# Side-chain swaps in a nanobody against a marsupial galectin

The target is a galectin from Diprotodontia: MNQEVHLEGLSLQPGARIKVKGFIQAAAKLFRINLGKDEQNIGLHFNPRFNYIGDHNVIVCNSRKGDRWGAEQRETNFPFEDMRTVEVNFIFEGKQFRVKLPNGHEFTFPNRLEMEEINFLSVYGDFYVRRVDFE

The starting binder is a 118-residue nanobody: EVQLVESGGGLVQPGRSLTLSCAASGFSVRWYDNGWYRQAPGKQRELVAAIKDVYTYYADSVKGRFTISRDNAKNSIYLQMNSLRPEDTALYYCAADYQLPNDDRTYWGQGTQVTVSS

The site spans the target's strands, which present Arg32, Arg49, Arg64 and Arg74, and loops carrying Tyr52, Ile53, Asp55, Trp69 and Glu72. The binder's CDR1 and CDR2 mostly meet those loops, while CDR3 reaches across the strands. Numbering is sequential along each chain and follows no antibody scheme. All structures and changes in binding here are computed, and none is confirmed by measurement.

## Gln99Val

Put simply, Gln99Val is predicted to make the starting binder stick far less tightly. This CDR3 glutamine hydrogen-bonds to target Arg32 and Tyr52, and through its backbone to target Trp69. Valine is shorter and has no polar tip, which may explain the loss, but the mutant cannot be placed reliably on the target. Glutamine stays.

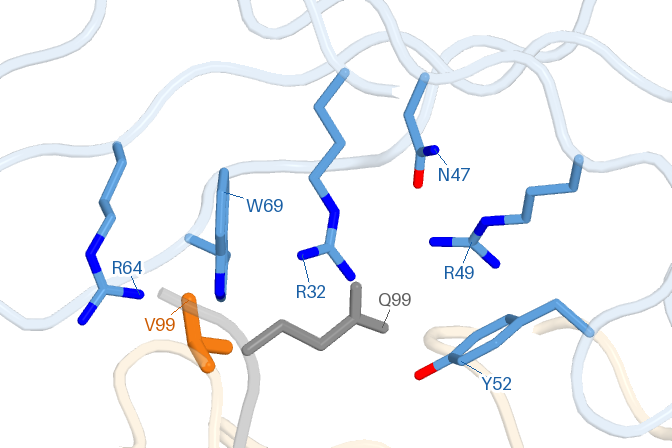
Gln99Val overlaid on the starting pose near target Arg32, Tyr52 and Trp69, with the old side chain gray, the new one orange and target residues blue. Here and below, any dashes link polar atoms that lie close in one sampled model; the text follows the consensus of the predictions, so the two can differ.

## Asp103Arg

Set against the starting design, Asp103Arg outperforms it in predicted binding and becomes the current lead. The CDR3 aspartate only grazes target Arg32 and Tyr124, whereas the arginine makes a backbone hydrogen bond to that same Arg32. Charge alone would argue against this swap, so the benefit may come from how the loop sits.

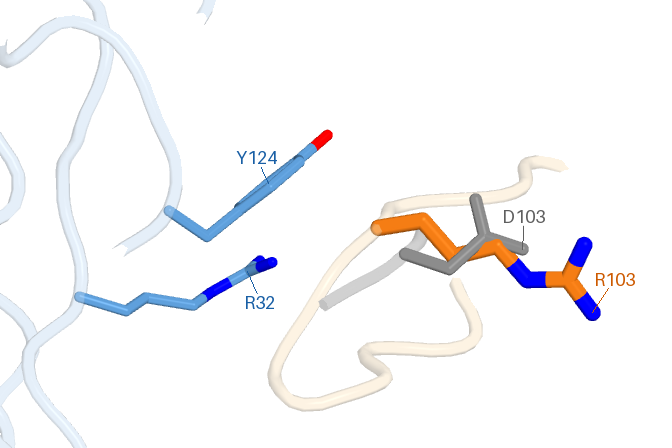
Asp103Arg beside target Arg32 and Tyr124.

## Asn102Thr

For the binder carrying Asn102Thr, modelled association is strongly disfavored relative to the current lead, and the swap is dropped. The CDR3 asparagine hydrogen-bonds to target Glu39 and Ser122. Threonine's shorter, branched side chain may fit poorly here, though the mutant gives no dependable pose in which to check.

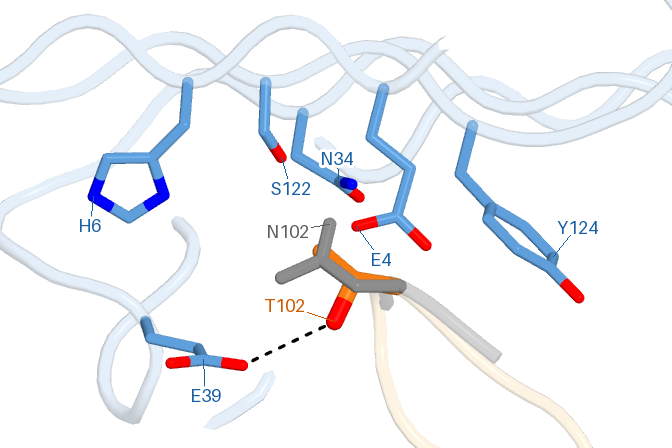
Asn102Thr near target Glu39, Ser122 and Tyr124.

## Gln99Val with Arg103 in place

On this background, Gln99Val is expected to impair binding severely, so the lead stands. Valine keeps the backbone hydrogen bond to target Trp69 but loses glutamine's bond to target Arg32 and its packing against target Arg32 and Tyr52. New contact between binder Asn102 and target Tyr124 apparently cannot compensate.

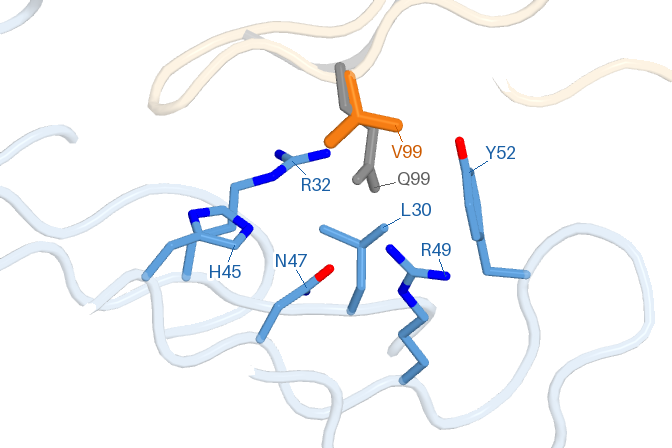
Gln99Val near target Arg32, Arg49 and Tyr52.

## Asp97Ile

The Asp97Ile mutant is computed to be affinity-enhancing and becomes the current lead. Both side chains rest against target Ile53, but isoleucine offers it a hydrocarbon partner, plausibly sparing the cost of stripping water from a carboxylate. Further along CDR3, Asn102 gains contact with target Tyr124.

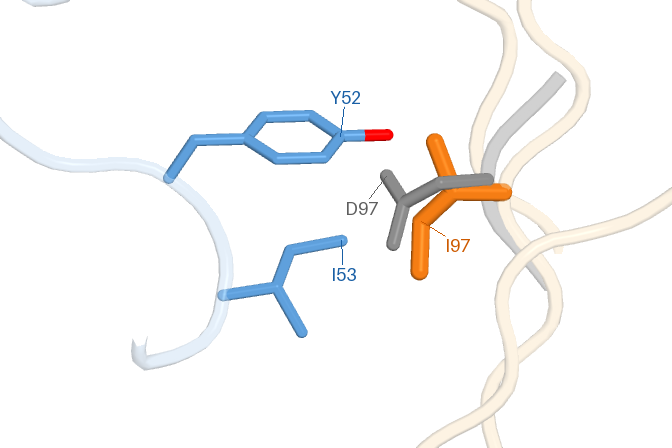
Asp97Ile beside target Tyr52 and Ile53.

## Asp33Val

With Asp33Val, the binder is predicted to stick about as tightly as before, and the swap is not kept. This CDR1 position trades a hydrogen bond to target Tyr52 for packing against target Ile53, and sheds a negative charge near target Glu72. Binder Lys52 also loses packing, and binder Asp53 its bond to the target Glu72 backbone. Gains and losses may cancel.

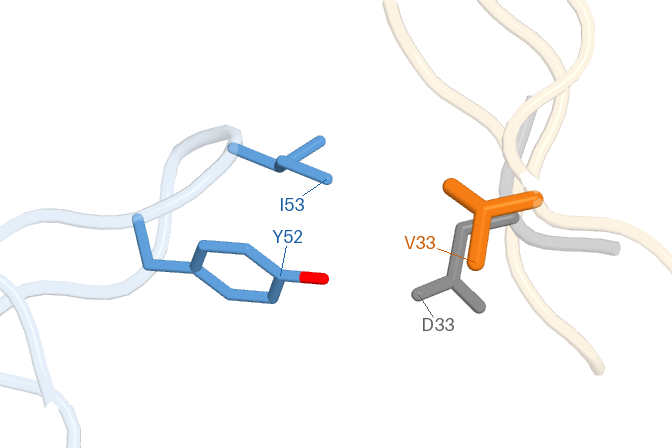
Asp33Val beside target Tyr52 and Ile53.

## Lys52Met

Lys52Met underperforms the current lead in the prediction and is set aside. The CDR2 lysine forms a salt bridge with target Asp55 and a hydrogen bond to the target Ile53 backbone. Methionine lies along target Ile53, Gly54 and Asp55 but makes neither bond. Those polar links seem worth more than extra packing or relief from the positive charge of target Arg74.

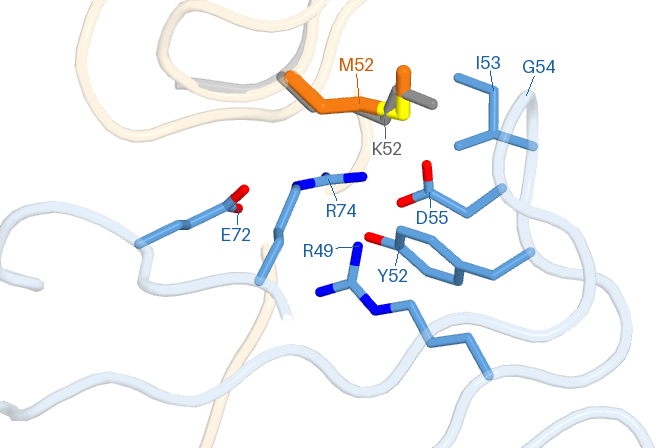
Lys52Met among target Ile53, Gly54, Asp55 and Arg74.

## Leu100Phe

For the Leu100Phe mutant, computed association is on par with the current lead, which keeps its leucine. Either CDR3 residue hydrogen-bonds to target Arg32 through its backbone, so the side chain may matter little. Binder Tyr98 picks up contacts with target Arg64 and Asp67, without evident benefit.

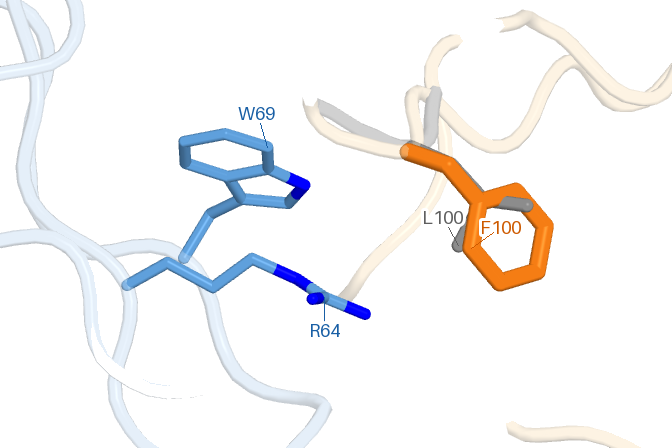
Leu100Phe near target Arg64 and Trp69.

## Tyr98Glu

Tyr98Glu is predicted to improve binding and is carried into the current lead. The CDR3 tyrosine hydrogen-bonds to target Arg64, while glutamate finds no lasting partner. Target Trp69 gains contact with binder Trp31 and loses it with binder Pro101, and binder Asn102 eases off target Tyr124. Longer-range attraction to this arginine-rich site is possible, but the contacts do not explain the gain.

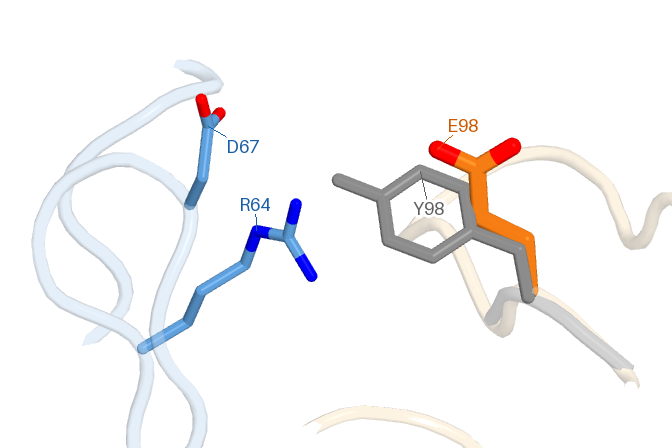
Tyr98Glu near target Arg64 and Asp67.

## Tyr55Glu

The Tyr55Glu mutant is modelled as affinity-reducing, so tyrosine stays. Its ring, in CDR2, lies against target Glu72 and Arg74. Glutamate makes a salt bridge with that arginine but also brings negative charge close to target Asp55, and binder Asp33 loses its hydrogen bond to target Tyr52. On this patch of mixed charge, the new ion pair apparently does not repay what is lost.

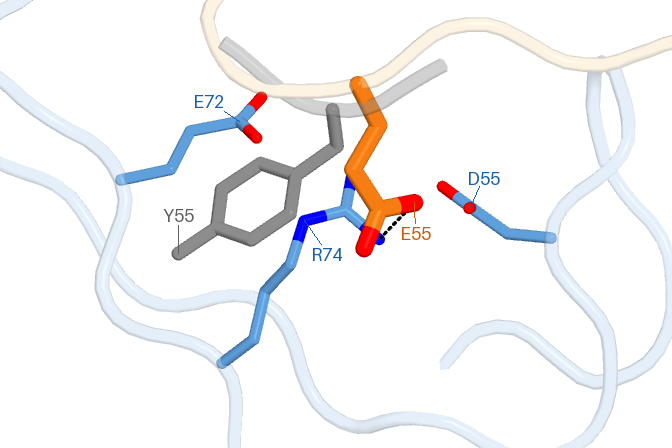
Tyr55Glu among target Asp55, Glu72 and Arg74.

## Gln99Val with Ile97, Glu98 and Arg103 in place

Here Gln99Val is predicted to leave the binder sticking much as before, and it is not adopted. Valine gives up hydrogen bonds to target Arg32, Arg49 and Arg64, while keeping the packing and backbone bond to target Trp69. The contacts do not explain this tolerance. Perhaps the altered neighbors now hold CDR3 in place with less help from glutamine.

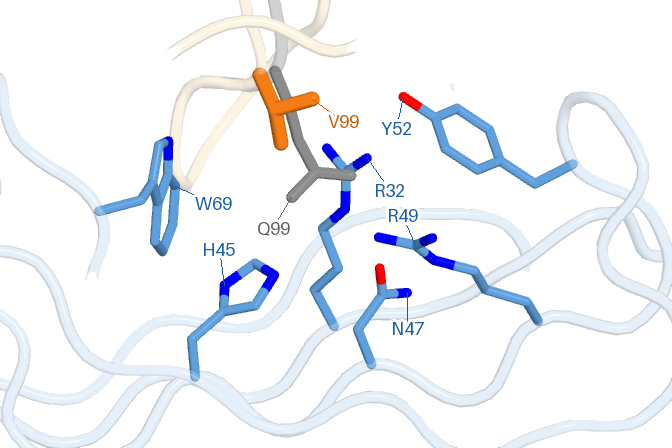
Gln99Val near target Arg32, Arg49 and Trp69.

## Pro101Asp

Pro101Asp matches the current lead in computed binding, and proline is retained. The CDR3 proline rests on target Arg64, whereas aspartate touches target Glu39 and makes a backbone hydrogen bond to target Tyr124. Repulsion between the two acids may offset the new bond.

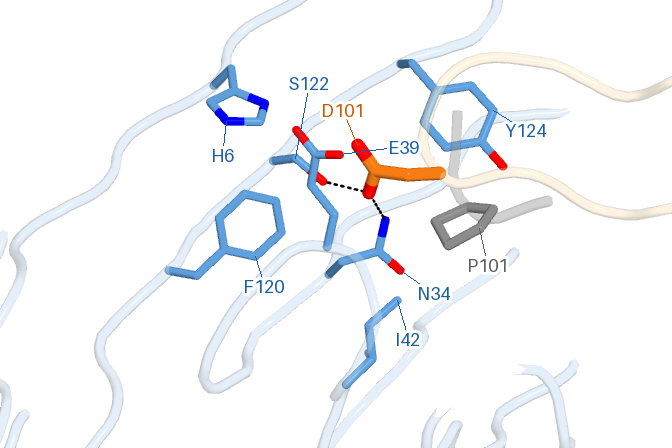
Pro101Asp near target Glu39, Ile42 and Tyr124.

## Asn102Ser

For the binder carrying Asn102Ser, predicted association is level with the current lead, which is unchanged. By now the asparagine only brushes target Glu4, Glu39 and Tyr124. Serine settles against that tyrosine, while binder Asp104 exchanges its salt bridge with target Arg32 for a hydrogen bond to target Tyr52. The contrast with threonine could reflect serine's lack of branching or the different background.

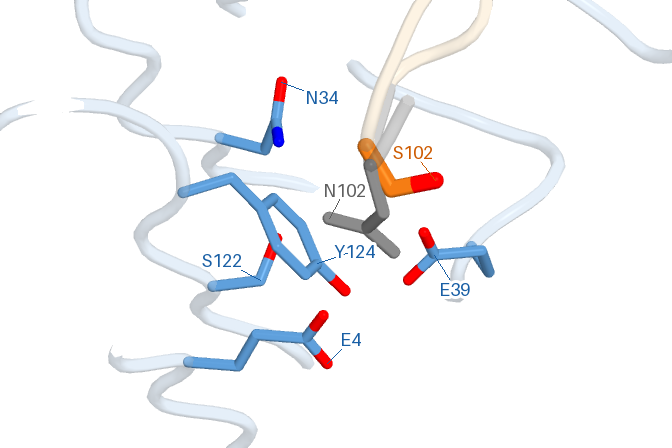
Asn102Ser near target Glu4, Glu39 and Tyr124.

## Leu100Asn

Leu100Asn is expected to make no real difference to binding and is left out. The backbone bond to target Arg32 persists, and asparagine adds a hydrogen bond to target Arg64, which may merely replace bonds to water. As with phenylalanine, the main chain seems to do the work.

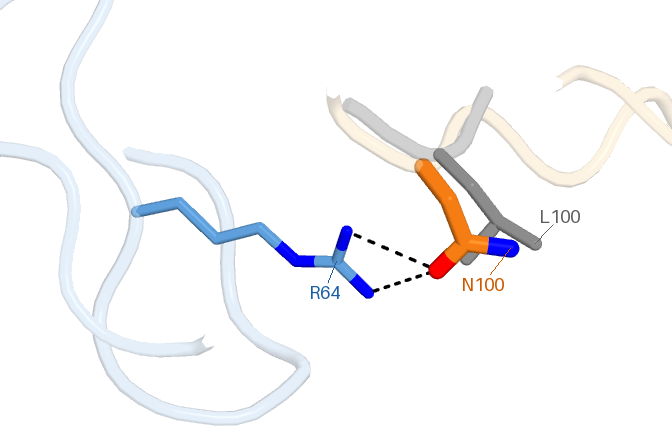
Leu100Asn beside target Arg64.

## Ala50Phe

The Ala50Phe mutant is computed to be sharply affinity-reducing and is discarded. The CDR2 alanine just reaches target Ile53. Phenylalanine presses against that residue, but binder Asp33 loses its bond to target Tyr52, binder Trp31 leaves target Trp69, and binder Lys52 comes near the like charge of target Arg49. The ring probably needs more room than it has and shifts the interface.

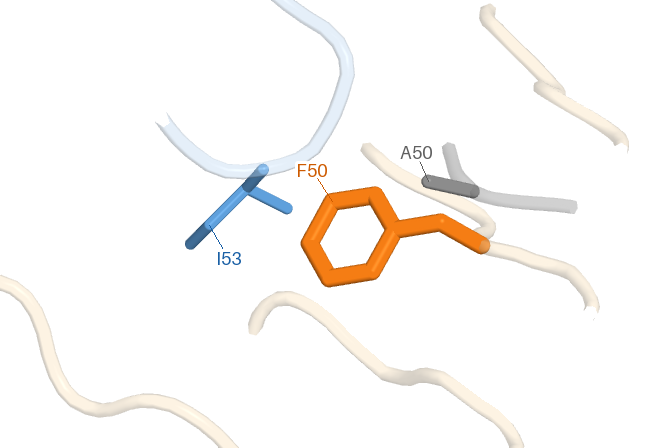
Ala50Phe beside target Ile53.

## Asp97Ile/Tyr98Glu/Asp103Arg

The best design of the series carries Asp97Ile/Tyr98Glu/Asp103Arg, all in CDR3. Its predicted binding is far better than that of the starting design, and its interface is modelled with confidence.

Its sequence is: EVQLVESGGGLVQPGRSLTLSCAASGFSVRWYDNGWYRQAPGKQRELVAAIKDVYTYYADSVKGRFTISRDNAKNSIYLQMNSLRPEDTALYYCAAIEQLPNRDRTYWGQGTQVTVSS

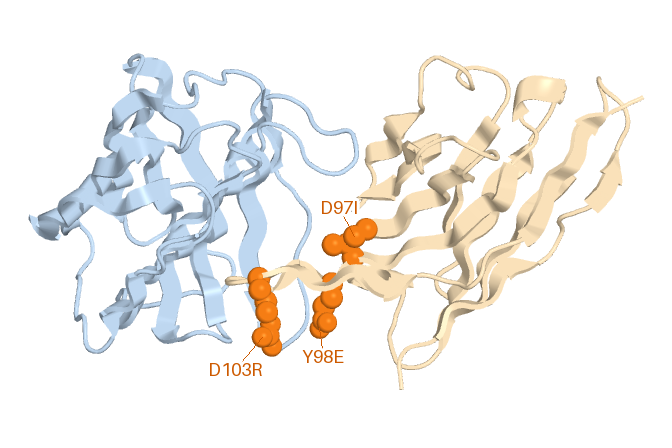
The final complex, with the target pale blue, the binder pale orange and the Asp97Ile/Tyr98Glu/Asp103Arg side chains as orange spheres.

## What this target wants from a binder

Around target Ile53, the predictions favor a hydrophobic side chain at binder position 97 and a small one at 50. In CDR2 they prefer Lys52, which pairs with target Asp55, and Tyr55, which covers target Glu72 and Arg74.

Target Arg32 is the main partner for CDR3, held by binder Gln99, Asp104 and the backbone at 100. Glutamine is the safer choice at 99, since valine is tolerated only once Ile97 and Glu98 are present. The predictions also favor binder Glu98 and Arg103, although neither shows a side-chain bond to the target. Binder position 100 accepts aliphatic, aromatic or polar side chains, and Val33, Asp101 and Ser102 are each tolerated without gain.

The swaps they disfavor put bulk at binder position 50, methionine at 52, an acid at 55 or threonine at 102. On this surface, an added contact or salt bridge does not guarantee better predicted binding, so each has to be weighed against the interactions it displaces.